User: I have a minibinder of 81 residues aimed at a PqqD family protein from an unclassified Emticicia. How does it sit on the target?

Target: MKTYQLDSTNIAQEVFGNEAILINIPLGKYYSIRGTTGIRVLELLQKPANTETVLATIQNEFQSDKISARVEIEYLLSQLENENIITETSLTDPVISEESPIKLPYEKVELEIFDDMQELILLDPIHDVESFRGWPQKK

Starting binder: MTVREFKREIRRLMKLLKREEFLFIAVMARKILKRMEKEGIRDENIKERIEDIMYLGLDYEKGLASYEEVKRRIDELSRVV

Predicted structure:
Amino acid sequence: MKTYQLDSTNIAQEVFGNEAILINIPLGKYYSIRGTTGIRVLELLQKPANTETVLATIQNEFQSDKISARVEIEYLLSQLENENIITETSLTDPVISEESPIKLPYEKVELEIFDDMQELILLDPIHDVESFRGWPQKK
Amino acid sequence: MTVREFKREIRRLMKLLKREEFLFIAVMARKILKRMEKEGIRDENIKERIEDIMYLGLDYEKGLASYEEVKRRIDELSRVV
């Protein structure tokens, strides 16, 4: 069973209320995850997590149907891996939280993938300058 | 997009500006443009202002634009909407 973690070196992220925006700088793509459930999955992936840890946490915290939630979350994780947003790690999985007495509404988990700025991001020197010289400070 | 929704997006841009997240400013500007196109919004003045912000965000990441240039354009957009 694979343990995953978000690649924080190559992936930038920002959360705006109920939407997370991700940017994959090496691929020149950006992404949107809407909804509290999907954002929680992203939060769990800030640290090492396998599929079962993510599923158990979502089931403990959200009003989820086990079968449909598994399908959606497995698909999300597959997409994130295919896009190099998460990578396999050997680090230890975190402890699963206890079942919440008050569960949040489950929201559909989807990843939107956008490549319409790819030329602008990839053809310009936005890349990590660490490989050339020390990092210039962002102003 | 409603005026309320435009104002919400501008507040998101201002939040990103305060955090100096200029690549995200460019990406969010692009998302606004795509939504305007999808919804048939044809205000060319607003479209041009958002497009300028998108390119300035990219230019900032290349060291070709200043914080103050991006801030001015976002402030100007907020006054027009």
């Amino acid at each position: 069973m694979k343990t995953y973690q978000l690649d924080s070196t190559n992936i930038a992220q920002e959360v705006f209320g109920n939407e997370a925006i991700l940017i994959n700088i090496p691929l020149g793509k950006y992404y949107s995850i809407r909804g509290t459930t999907g954002i929680r999955v992203l939060e769990l992936l800030q640290k090492p997590a396998n599929t079962e840890t993510v599923l158990a946490t979502i089931q403990n915290e959200f009003q989820s149907d086990k079968i449909s939630a598994r399908v959606e979350i497995e698909y999300l994780l597959s997409q994130l891996e295919n896009e190099n947003i998460i990578t396999e790690t050997s680090l230890t999985d975190p402890v699963i939280s206890e079942e919440s007495p008050i569960k949040l509404p489950y929201e559909k988990v989807e990843l939107e993938i956008f490549d319409d700025m790819q030329e602008l991001i990839l053809l310009d020197p936005i890349h990590d300058v660490e490989s050339f010289r020390g990092w210039p400070q962002k102003k | 997009m409603t005026v309320r929704e435009f104002k919400r997006e501008i507040r998101r841009l201002m939040k990103l500006l305060k955090r100096e997240e200029f690549l995200f400013i460019a990406v969010m500007a692009r998302k606004i443009l795509k939504r305007m196109e999808k919804e048939g919004i044809r205000d060319e003045n607003i479209k041009e202002r958002i497009e300028d912000i998108m390119y300035l965000g990219l230019d900032y990441e290349k060291g070709l634009a200043s914080y103050e240039e991006v801030k001015r354009r976002i402030d100007e957009l907020s006054r027009v909407v």

Model: Every complex here is a model, and every binding outcome is predicted from it rather than measured. The binder's second helix forms the middle of the interface. Its Leu23, Phe24, Val27 and Met28 cover a hydrophobic patch around target Ile21 and Ile23, while its Arg30 and Lys34 form salt bridges with target Asp116. The first helix lies against target Glu14, Phe16 and Glu19, and the third reaches target Met117, Leu120 and Ile126. This design is the incumbent, the best so far, from which each variant is made and against which it is judged.

User: What do Phe24→Leu, Met28→Leu and Arg30→Tyr do together?

Model: Phe24 touches target Ala12, Gln13, Glu14, Ile21 and Ile23, Met28 meets target Phe16 and Ile21, and Arg30 contacts target Asp116 and Met117. Computed binding goes down sharply. No reliable pose emerges, so lost aromatic packing and lost charge are only plausible causes, and no single replacement can be blamed.

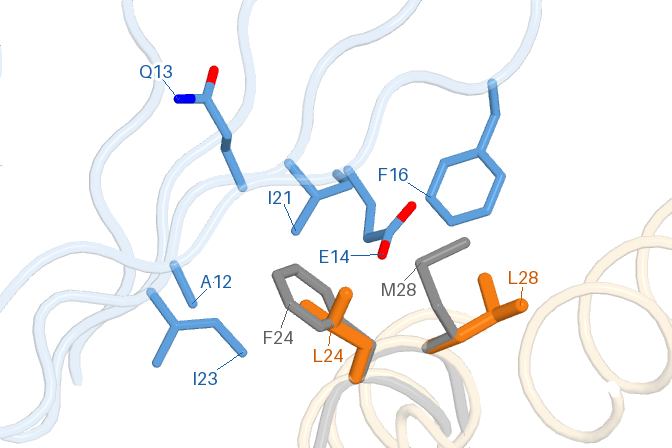
Phe24→Leu and Met28→Leu are overlaid on the earlier pose, with old side chains gray, new ones orange and target residues, including Phe16, Ile21 and Ile23, blue. Here and below, any dashes link polar atoms that lie close in one sampled model; the text follows the consensus of the predictions, so the two can differ.

User: And Glu61→Asp?

Model: Glu61, on the third helix, rests against target Ile126. The replacement is predicted to diminish binding greatly. Asp61 holds no steady contact, and the binder shifts. The shorter acid may fit poorly, though one lost contact hardly explains so large an effect.

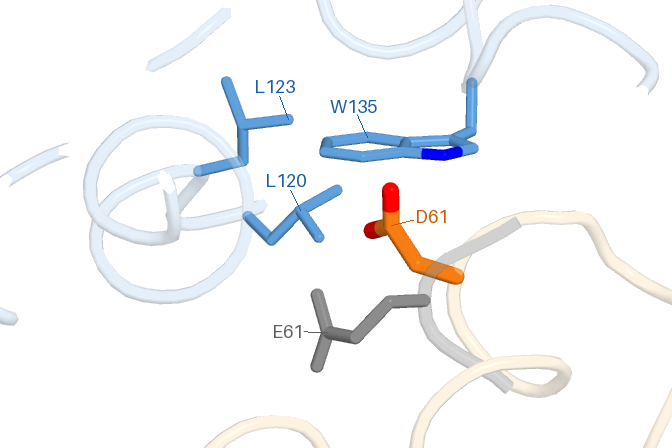
Glu61→Asp is shown near target Leu120, Leu123 and Trp135, with the old binder overlaid on the new pose.

User: What about Tyr55→Trp, Glu61→Asp and Tyr67→Glu?

Model: Tyr55 grazes target Leu120, Glu61 meets target Ile126, and Tyr67, on the fourth helix, has no regular partner. Computed binding falls steeply, and the binder cannot be placed with confidence. Asp61 may be enough to account for this, given its effect alone.

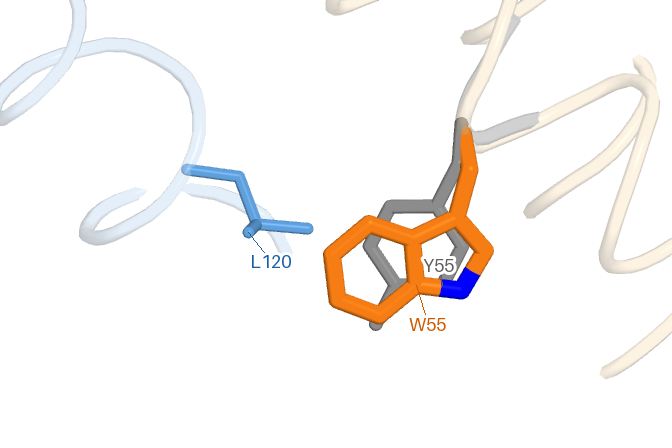
Tyr55→Trp is overlaid on the earlier pose beside target Leu120.

User: How does Glu20→Leu fare?

Model: Glu20 sits in a loop without lasting target contact. Predicted binding is essentially unchanged. Leu20 finds no partner either, which probably explains the indifference, although binder Arg12 loses its salt bridge to target Glu19.

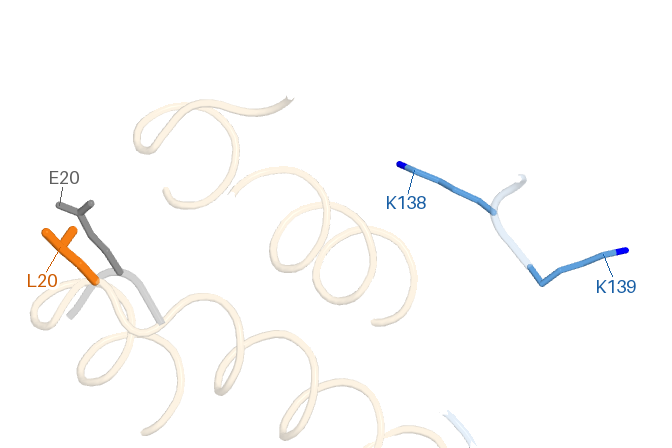
Glu20→Leu is shown with target Lys138 and Lys139.

User: What happens with Ala26→Pro?

Model: Ala26, within the second helix, lightly brushes target Met117. Computed binding goes far down, leaving no dependable pose. Proline lacks the backbone hydrogen that helical bonding needs, so it probably distorts the main contact helix.

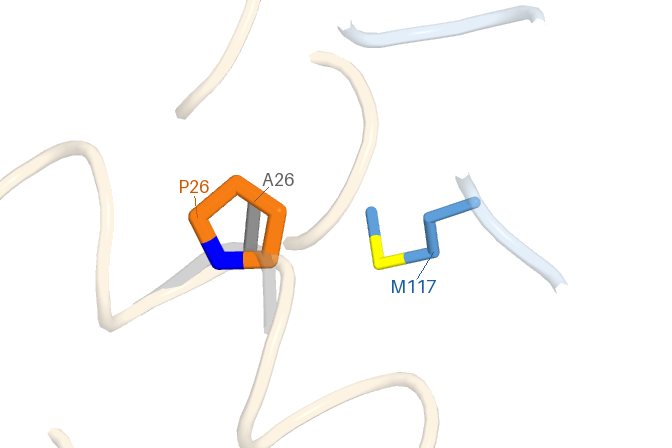
Ala26→Pro is overlaid on the earlier pose next to target Met117.

User: And Lys31→Ala, Glu61→His and Lys62→Arg?

Model: Lys31 pairs with target Glu19 and lies against target Ile21 and Tyr30, close to the like charge of target Arg34. Glu61 touches target Ile126, while Lys62 has no steady partner. Computed binding stays about level. Ala31 only skims target Tyr30 and His61 makes no lasting contact, but Arg62 hydrogen-bonds to the backbone of target Leu120 and touches target Leu123. Gains and losses may cancel, and the incumbent stays.

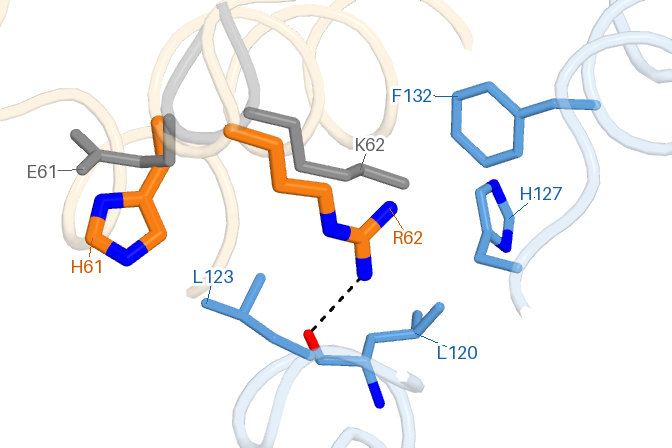
Lys62→Arg and Glu61→His appear with target Leu120, Leu123, His127 and Phe132, the old binder overlaid on the new pose.

User: What does Leu58→Ala do?

Model: Leu58, on the third helix, nestles against target Met117 and Leu120. This replacement is predicted to diminish binding severely. No trustworthy pose results, but alanine is probably too small to cover these hydrophobic side chains.

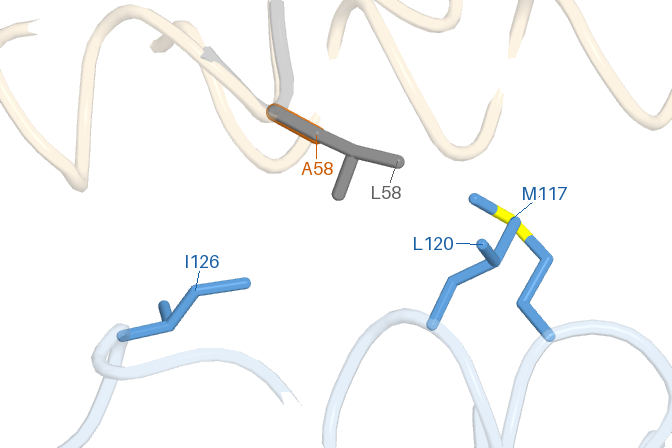
Leu58→Ala is overlaid on the earlier pose with target Met117, Leu120 and Ile126.

User: How about Leu16→Val, Val27→Tyr and Lys31→Trp?

Model: Leu16 touches target Glu14 and Phe16, Val27 meets target Ile23 and Tyr30, and Lys31 bridges to target Glu19. Computed binding drops a long way. Val16 keeps the same partners, Tyr27 adds target Gly28, Met117 and Ile121, and Trp31 lies against target Glu19, Tyr30 and Phe114. However, the binder moves, and its Met28, Lys34 and Leu58 each lose packing. The large rings may push it out of a better fit.

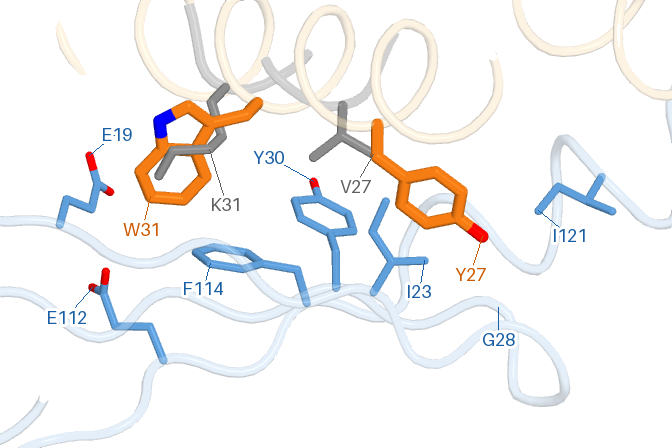
Lys31→Trp and Val27→Tyr are shown among target Glu19, Ile23, Tyr30, Phe114 and Ile121.

User: And Leu16→Ile, Glu20→Asp and Met54→Tyr?

Model: Leu16 contacts target Glu14 and Phe16, Glu20 has no steady partner, and Met54 leans on target Met117. Predicted binding goes down heavily, with no convincing pose. A rigid ring may fit worse than flexible methionine, or branched isoleucine may disturb the first helix, but the variant does not separate these possibilities.

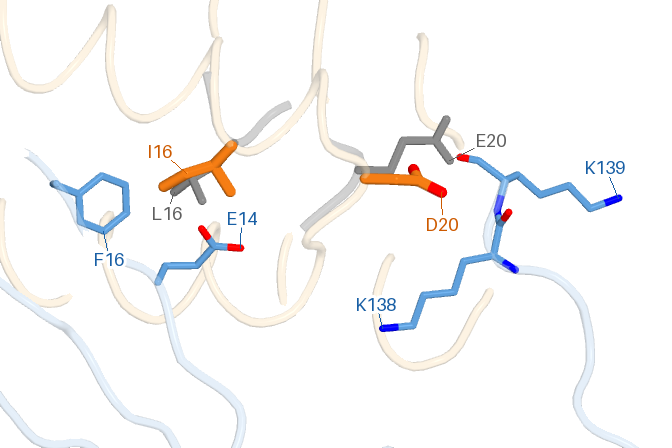
Leu16→Ile and Glu20→Asp are overlaid on the earlier pose with target Glu14, Phe16, Lys138 and Lys139.

User: What about Lys34→Arg?

Model: Lys34 touches target Phe114 and forms a salt bridge with target Asp116. The replacement is predicted to diminish binding drastically, and the pose becomes uncertain. Since the charge is preserved, arginine's broader tip may be the difficulty.

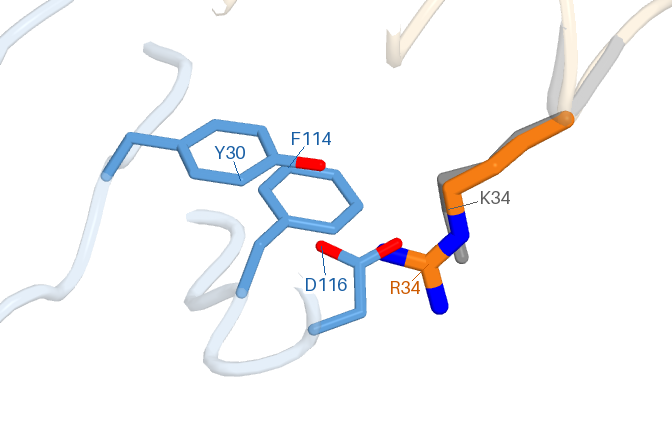
Lys34→Arg is overlaid on the earlier pose near target Tyr30, Phe114 and Asp116.

User: How does Arg30→Phe fare?

Model: Arg30 pairs with target Asp116 and lies along target Met117. Computed binding goes down. Phe30 touches both and also target Tyr30, but the pose shifts and binder Lys34 loses its packing against target Phe114 and Asp116. Aromatic contact apparently cannot make up for the salt bridge.

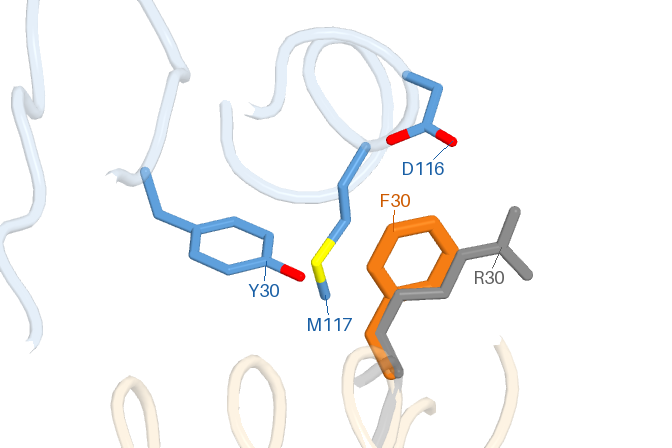
Arg30→Phe is shown with target Tyr30, Asp116 and Met117.

User: And Arg12→Glu?

Model: Arg12, on the first helix, touches target Phe16 and bridges to target Glu19. The reversal is predicted to boost binding, making this variant the incumbent. Glu12 still touches target Phe16, but the bridge is gone and binder Arg30 loses packing against target Asp116. These contacts do not explain the gain.

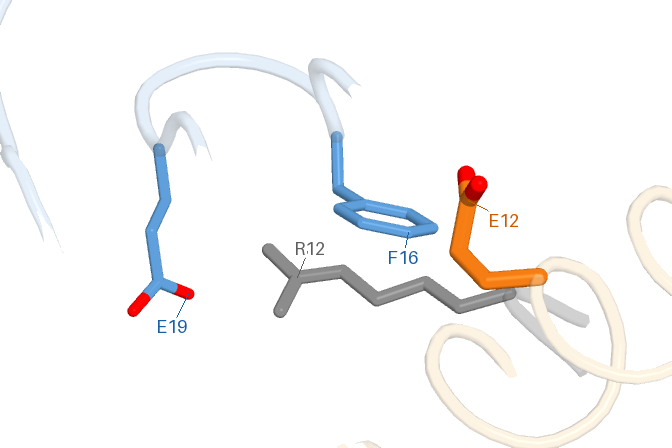
Arg12→Glu is shown beside target Phe16 and Glu19.

User: What does Lys34→Arg do with Glu12 in place?

Model: Here Lys34 engages just target Asp116, through packing and a salt bridge. Computed binding declines. Binder Arg34 keeps the bridge and adds target Phe114, while binder Leu16 loses target Glu14. Both arginine variants suggest that shape matters here as well as charge.

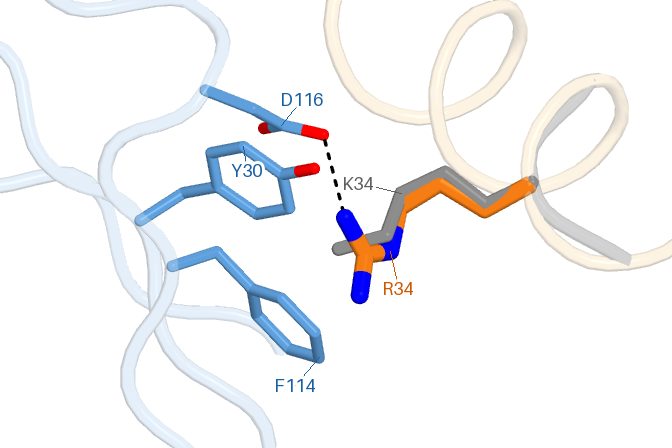
Lys34→Arg appears with target Tyr30, Phe114 and Asp116, the old binder overlaid on the new pose.

User: And Lys34→His?

Model: Again the starting point is lysine paired with target Asp116. Histidine is predicted to diminish binding. It hydrogen-bonds to target Tyr30 and Asp116 and touches target Phe114, but a mostly neutral ring probably suits the aspartate less well than lysine's charge.

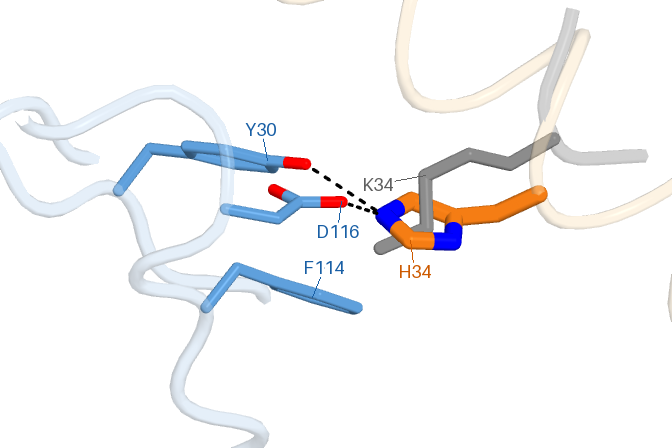
Lys34→His is shown with target Tyr30, Phe114 and Asp116.

User: What about Leu16→Ile, Glu61→Asp and Lys62→Arg?

Model: In this incumbent, Leu16 meets target Glu14 and Phe16, Glu61 has no steady contact, and Lys62 grazes target Asp124. Computed binding goes down. Arg62 again reaches target Leu120 and Leu123, and Asp61 stays unengaged, while Ile16 loses target Glu14 and binder Glu12 loses target Phe16. Looser packing of the first helix may contribute, as may Asp61.

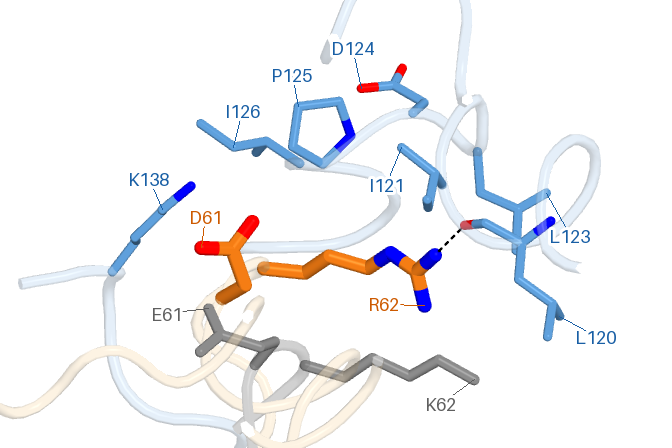
Lys62→Arg and Glu61→Asp are shown near target Leu120, Leu123, Asp124 and Ile126.

User: How do Glu20→Arg, Arg30→His and Lys34→Tyr fare?

Model: Glu20 has no regular partner, whereas Arg30 and Lys34 both bridge to target Asp116. Together the replacements are predicted to diminish binding. Arg20 remains free, His30 hydrogen-bonds to target Tyr30 and touches target Met117, and Tyr34 rests on target Phe114. Losing both bridges is the likeliest cause.

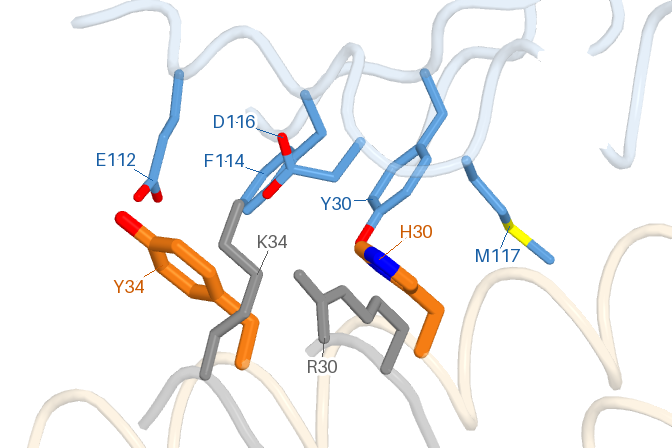
Arg30→His and Lys34→Tyr are shown with target Tyr30, Phe114, Asp116 and Met117.

User: And Glu12→Arg, Lys31→Leu and Glu61→Ile?

Model: Glu12 touches target Phe16, Lys31 contacts target Glu19, Ile21 and Tyr30 near target Arg34, and Glu61 lacks a steady partner. Computed binding goes up, and this variant becomes the incumbent. In a shifted pose, Leu31 lies against target Tyr30 and Phe114, and Ile61 against target Phe132 and Trp135. Arg12 regains its bridge to target Glu19 and hydrogen-bonds to target Asn18. Binder Arg35 also pairs with target Glu19, although binder Glu9 comes close to that acid and binder Leu23 loses target Ile25. Hydrophobic packing against aromatic rings and removal of the lysine near target Arg34 plausibly help, but no replacement can take the credit alone.

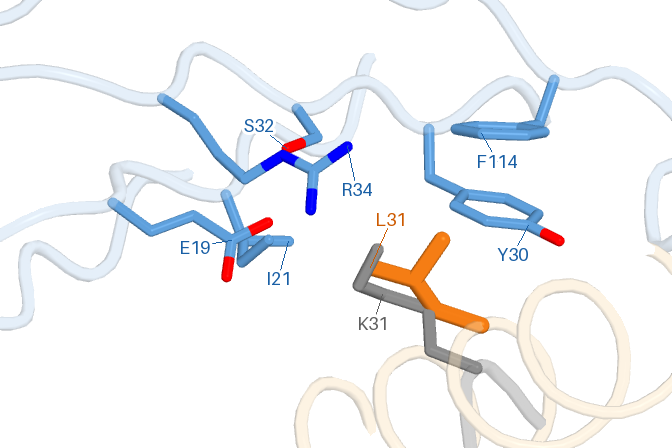
Lys31→Leu is shown among target Glu19, Ile21, Tyr30, Arg34 and Phe114.

User: Which design is best overall?

Model: That last variant, whose predicted binding is far above the starting design's. With Arg12 restored, it differs from the start only by Lys31→Leu and Glu61→Ile, and its interface is modeled with confidence.

Final binder: MTVREFKREIRRLMKLLKREEFLFIAVMARLILKRMEKEGIRDENIKERIEDIMYLGLDYIKGLASYEEVKRRIDELSRVV

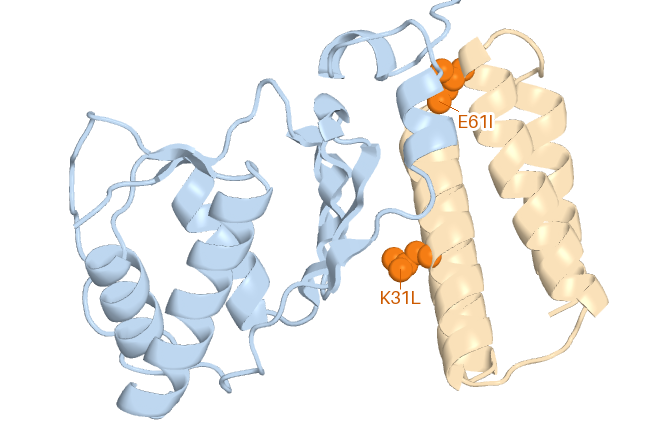
The final complex shows the target in pale blue and the binder in pale orange, with Lys31→Leu and Glu61→Ile as orange spheres.

User: So what does this target want from a binder?

Model: The predictions favor an unbroken second helix whose Leu23, Phe24, Val27 and Met28 present a hydrophobic face to target Phe16, Ile21, Ile23 and Tyr30, with binder Met54 and Leu58 covering target Met117 and Leu120. They also favor aliphatic side chains at binder positions 31 and 61, tested only together, against the target's aromatic rings. Positive charges border this core: binder Arg30 and Lys34 for target Asp116, and binder Arg35 for target Glu19 and Glu112. Binder position 12 accepts either charge, and loop position 20 seems to matter little.

The predictions argue against proline in the second helix, shrinking binder Leu58, aspartate at binder position 61, and replacing binder Arg30 or Lys34, even lysine with arginine. Large rings at binder positions 27 and 31 are also suspect, though that evidence comes from a combined variant.